The target is the bacterial protein Ppd6.

Target sequence: MDLTDQRVVFTGTLQQMTRTQAIGLVHSLNGHCQSSVTSKTNFLVCGQYSKSLFDDSLYTKKEQTARDLIALGHEITILSEVEFYALISQQLKEWQRYL

Starting nanobody, numbered sequentially along its chain: QVQLQESGGGLVQAGGSLRLSCAASGGTLGRALAAWFRQAPGKAREFAAGIRPFTGATDYEDSVKGRFTISRDNAKNTMYLQMNSLKPEDTAVYYCAANLITAGVKLSEEEKYSYWGKGTQVTVSS

All structures and changes in binding described here are computed, not measured.

## Design 1

Is L100→Q/I101→Q likely to make the binder stickier toward the target? No, likely less sticky, so the starting nanobody remains the reference. In its CDR3 loop, L100 touches target E75 and forms a backbone hydrogen bond with I78, while I101 rests against target R67, I70 and I78. The variant has no reliable docked structure. Polar glutamine may suit this largely greasy patch poorly, though the two changes cannot be separated.

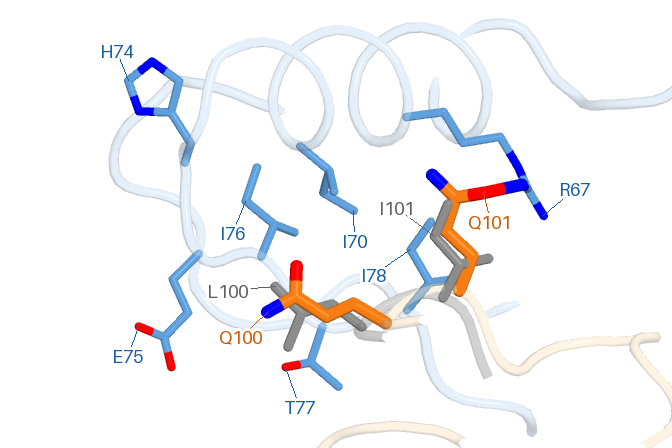
L100→Q/I101→Q near target R67, I70, E75 and I78, with old side chains gray, new ones orange and target residues blue. These views use one predicted model apiece and draw its polar contacts as dashes; the text follows the consensus of the predictions, so the two can differ.

## Design 2

Does R31→K/F54→N render the binder less effective at binding the target? Yes, it is predicted to be less effective, and is dropped. R31 in CDR1 lies against target M1, F43 and T77 and hydrogen-bonds to Q6. F54 in CDR2 covers target M1, L79, A86 and L87. The variant cannot be placed with confidence; losing a ring from that hydrophobic surface is a plausible cause.

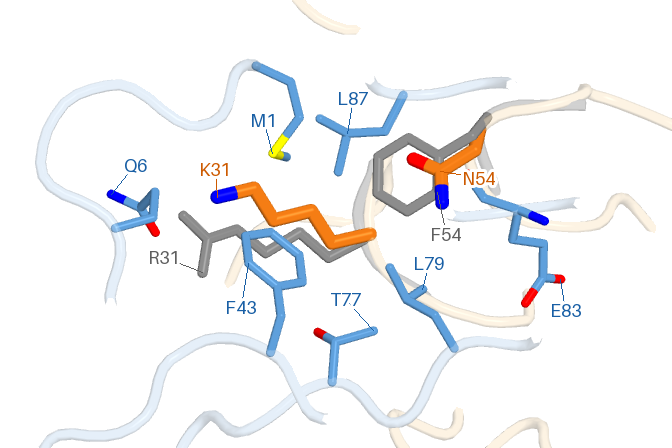
R31→K/F54→N laid onto the reference pose, near target M1, Q6, F43, L79 and L87.

## Design 3

Is the A103→N variant going to bind the target worse? No, it is predicted to bind far better and becomes the reference. Like alanine, this CDR3 asparagine makes a backbone hydrogen bond with target I78 and touches I78, L79 and S80. It also reaches target C46, suggesting that the longer, neutral side chain fills available space.

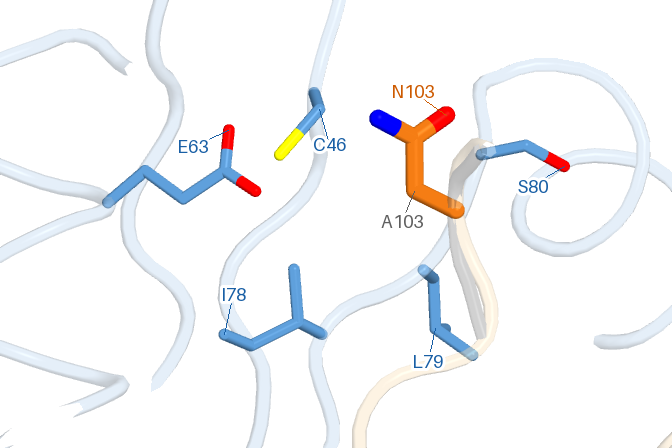
A103→N beside target C46, I78, L79 and S80.

## Design 4

Does L100→Y make this binder stickier to the target? No, it is expected to be about equally sticky, and the reference stands. Tyrosine gives up leucine's contacts with target I70 and E75 but keeps the backbone bond to I78, while binder T28 gains a hydrogen bond to E75. The backbone may matter more here than the side chain.

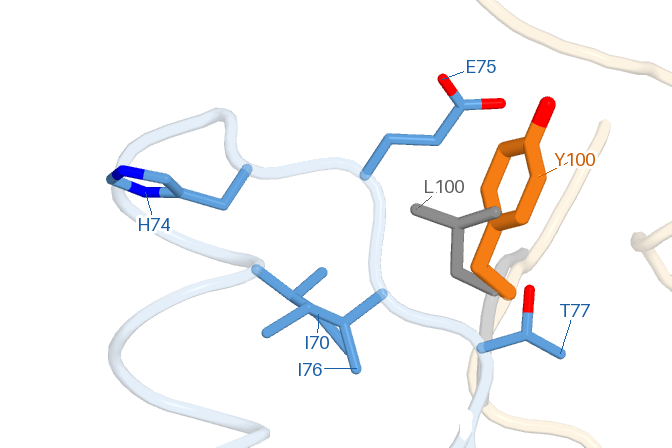
L100→Y near target I70, E75 and T77.

## Design 5

Is I101→N/N103→I likely to tighten the binder's hold? No, it is likely to be much looser, and neither change is kept. The swap puts an amide where isoleucine met target R67, I70 and I78, and removes the asparagine beside target C46. No dependable pose emerges, and either change could be responsible.

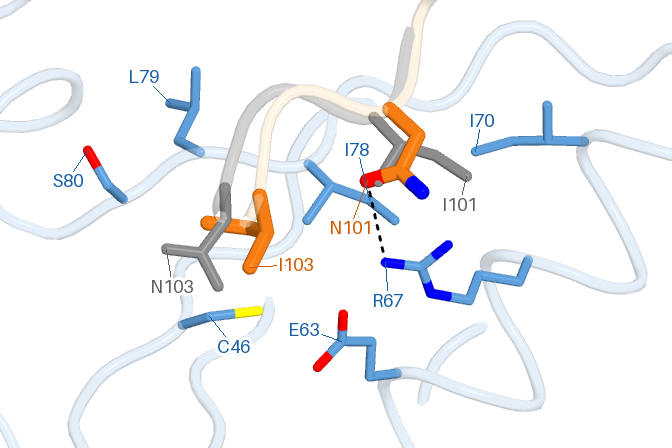
I101→N/N103→I near target C46, R67, I70 and I78.

## Design 6

Does R31→H/L100→Y render the binder less effective? No, it is predicted to be more effective and becomes the reference. H31 retains the contacts with target M1, F43 and T77 but loses the hydrogen bond to Q6. Y100 trades target I70 and E75 for T77, keeping its backbone bond. Binder N74, in the framework, replaces T28 against target M1, and T28 gains a hydrogen bond to E75. Since L100→Y alone made little difference, the gain probably comes from histidine or the combination.

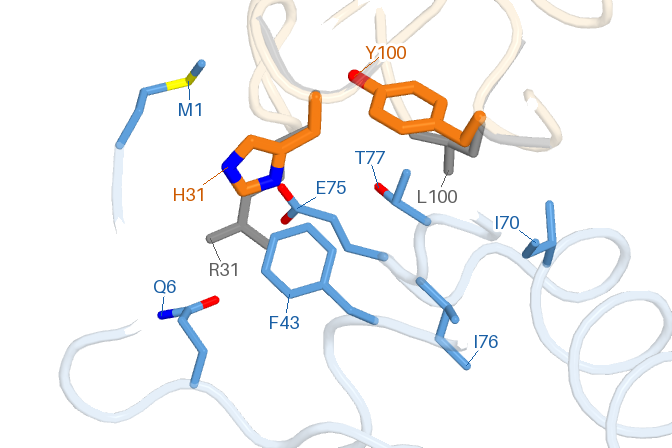
R31→H/L100→Y near target M1, Q6, F43 and T77.

## Design 7

Is the G26→R/H31→N variant going to bind worse? No, about equally in the prediction, so the reference stays. G26 in CDR1 only grazes target E75, and arginine finds no lasting partner. N31 keeps target F43 and T77 but loses M1. Binder F54 loses M1 and F43, while T28 regains M1. This edge of the interface seems to tolerate some rearrangement.

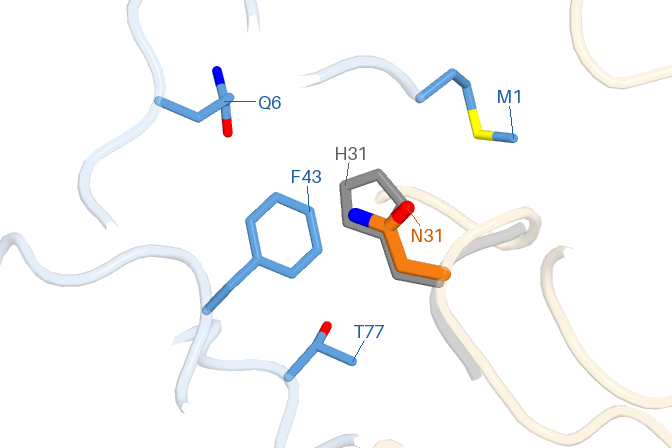
H31→N near target M1, F43 and T77.

## Design 8

Does N103→D make this binder stickier? No, it is predicted to be far less sticky and is set aside. Aspartate still touches target C46 and S80, but loses L79 and the backbone bond to I78. Binder T28 also loses its hydrogen bond to target E75, and F54 its contact with F43. Aspartate resembles asparagine in shape but brings a negative charge close to target E63, so repulsion is the likely explanation.

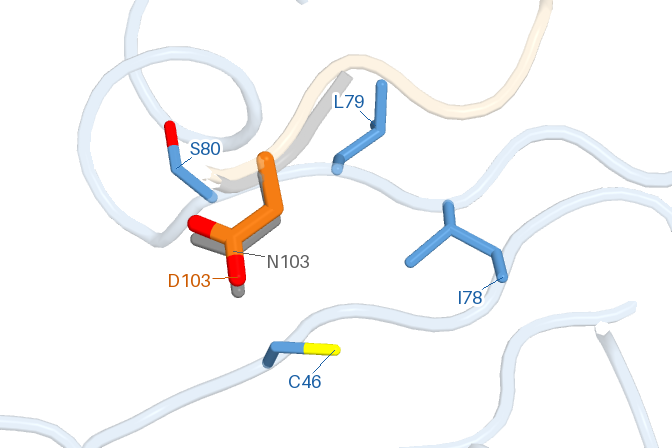
N103→D beside target C46, I78, L79 and S80.

## Design 9

Is N99→S likely to make the binder stickier? No, binding is likely unchanged, and N99 stays. Neither side chain at this CDR3 position makes sustained contact with the target.

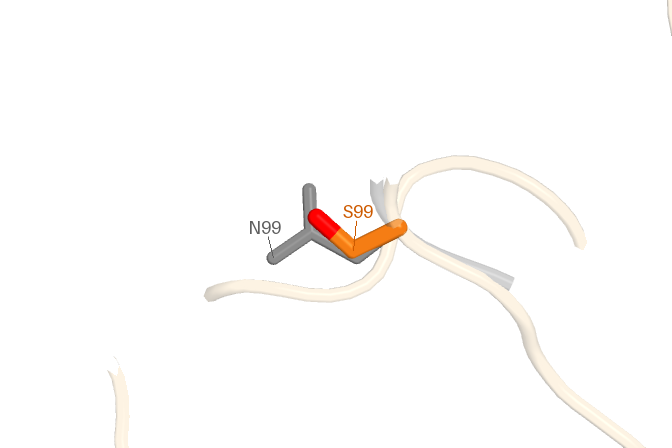
N99→S, with no target residue close enough to draw.

## Design 10

Does R52→F/Y100→M render the binder less effective? Yes, far less in the prediction, so the reference holds. R52 in CDR2 forms a salt bridge with target E83, and Y100 touches T77 and bonds to the I78 backbone. The variant has no trustworthy pose. Position 100 accepts both leucine and tyrosine, so suspicion falls on phenylalanine, which cannot pair with a charge.

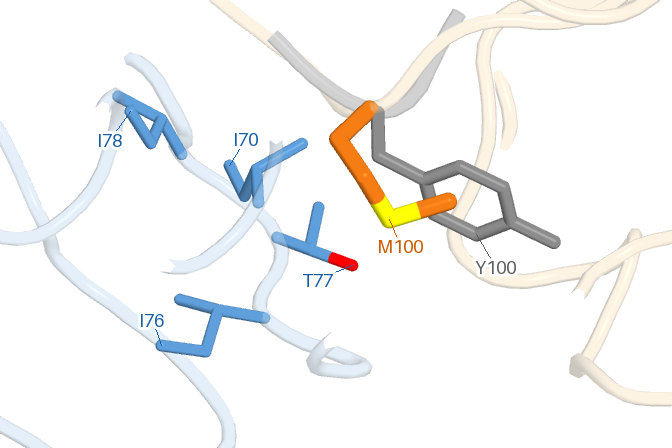
Y100→M laid onto the reference pose, near target I70, I76, T77 and I78.

## Design 11

Is the P53→Y/I101→M variant going to bind worse? Yes, it is expected to be much worse and is discarded. P53 in CDR2 only brushes target E83, whereas I101 sits against R67, I70 and I78. The variant's placement is uncertain. Methionine may fit less well than branched isoleucine, or replacing proline may reshape CDR2.

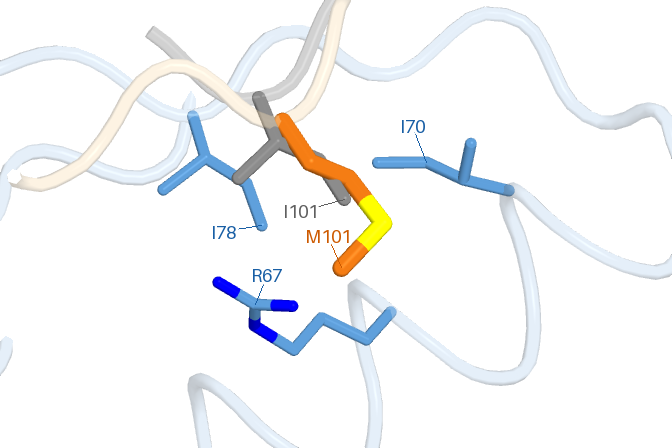
I101→M laid onto the reference pose, near target R67, I70 and I78.

## Design 12

Does I101→Y/T102→S make this binder stickier? No, it is predicted to be far less sticky, leaving the reference in place. T102 in CDR3 hydrogen-bonds to the backbone of target I78 and to E83. No reliable complex results. Serine retains a hydroxyl, so the likelier problem is a bulky tyrosine in isoleucine's place against target R67, I70 and I78.

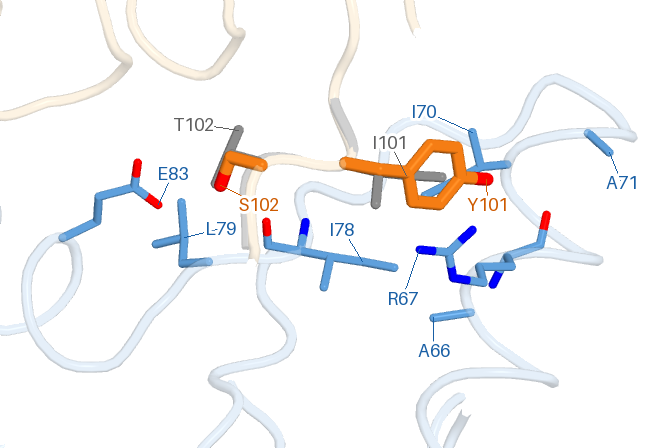
I101→Y/T102→S laid onto the reference pose, near target R67, I70, I78 and E83.

## Design 13

Is T102→S/S108→D likely to make the binder stickier? Yes, likely stickier, and this becomes the reference. S102 preserves threonine's hydrogen bonds to target I78 and E83. Position 108 in CDR3 has no persistent target contact before or after, and binder T28 loses its hydrogen bond to E75. These contacts do not explain the gain, and neither change can take sole credit.

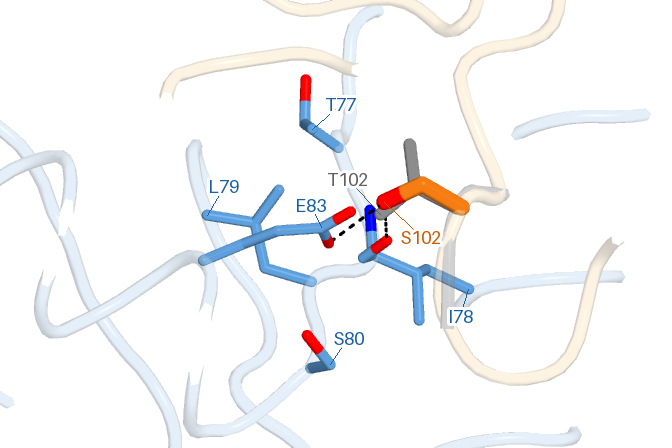
T102→S beside target I78, L79, S80 and E83.

## Design 14

Does F54→I/Y100→L render the binder less effective? Yes, it is predicted to be less effective and is not kept. I54 still touches target M1, A86 and L87 and adds a backbone hydrogen bond to Q90, but loses F43 and L79. L100 keeps its backbone bond and picks up target I70 and I76. Binder T55 loses contact with target E83, and S102 loses a hydrogen bond to I78. Leucine and tyrosine performed alike earlier, so the smaller side chain at 54 is the likelier cause.

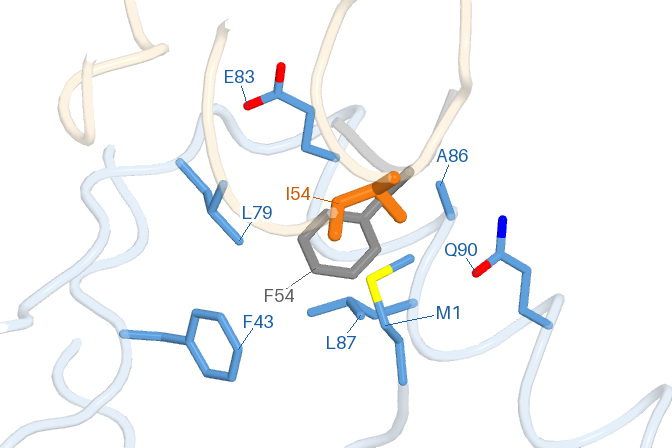
F54→I near target M1, F43, L79, A86, L87 and Q90.

## Design 15

Is the F54→Y/I101→T variant going to bind worse? Yes, far worse by prediction, and the reference is retained. Both changes bring a hydroxyl to largely hydrophobic target surfaces, around L79 and L87 for the first and I70 and I78 for the second. With no credible pose, either or both could be at fault.

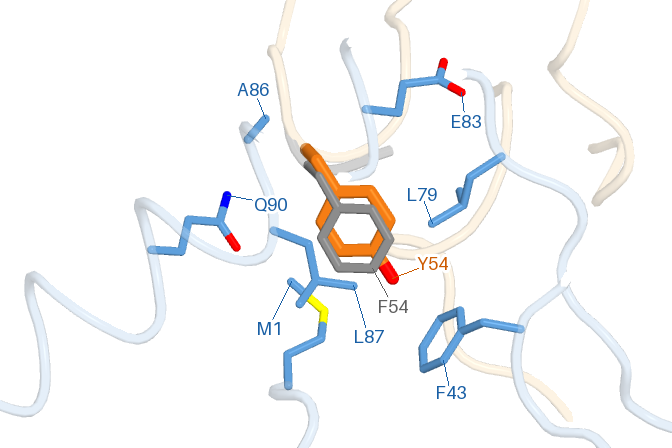
F54→Y near target M1, F43, L79, A86 and L87.

## Design 16

Does G26→Y make this binder stickier? No, it is expected to be about equally sticky, so glycine stays. Tyrosine, like glycine, only skims target E75. Binder S102 loses a hydrogen bond to target I78, with little apparent cost.

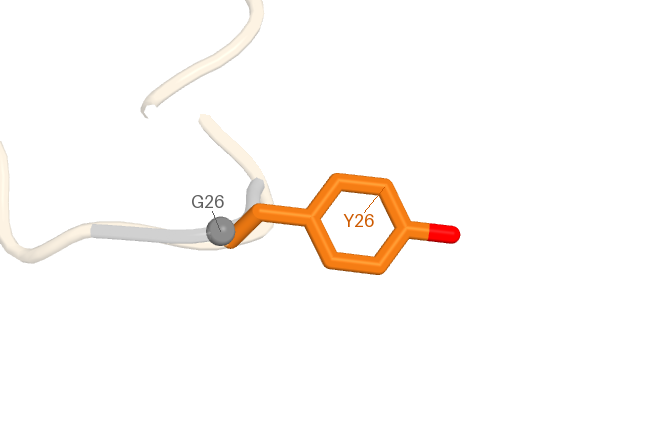
G26→Y, with no target residue close enough to draw.

## What the predictions favor

The best is design 13, carrying R31→H/L100→Y/T102→S/A103→N/S108→D. It has a confidently modelled interface and is predicted to bind far better than the start.

Its sequence: QVQLQESGGGLVQAGGSLRLSCAASGGTLGHALAAWFRQAPGKAREFAAGIRPFTGATDYEDSVKGRFTISRDNAKNTMYLQMNSLKPEDTAVYYCAANYISNGVKLDEEEKYSYWGKGTQVTVSS

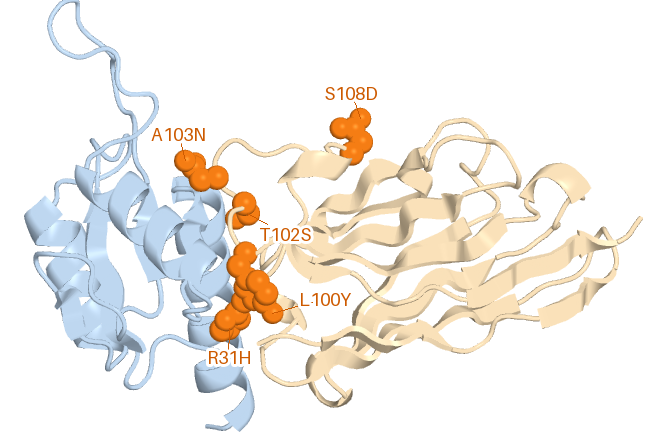
The final complex, with the target pale blue, the binder pale orange and changed side chains as orange spheres.

The predictions favor a CDR3 that lies along the target's strand, with binder positions 100, 102 and 103 hydrogen-bonding to the I78 backbone. Position 100 accepts leucine or tyrosine, and 102 suits a small hydroxyl side chain that reaches target E83. Neutral asparagine at 103, reaching target C46, gives the clearest single gain. Isoleucine appears best at 101: every variant replacing it fares worse, though each carries a second change.

Outside CDR3, they favor arginine at binder position 52 opposite target E83, phenylalanine at 54 over the hydrophobic patch of M1, F43, L79, A86 and L87, and histidine or perhaps asparagine at 31 against F43 and T77. The changes tried at 26 and 99 offer little. Avoid a negative charge at 103 near target E63, and be wary of removing the charge at 52 or placing polar or ill-fitting side chains at 54 and 101.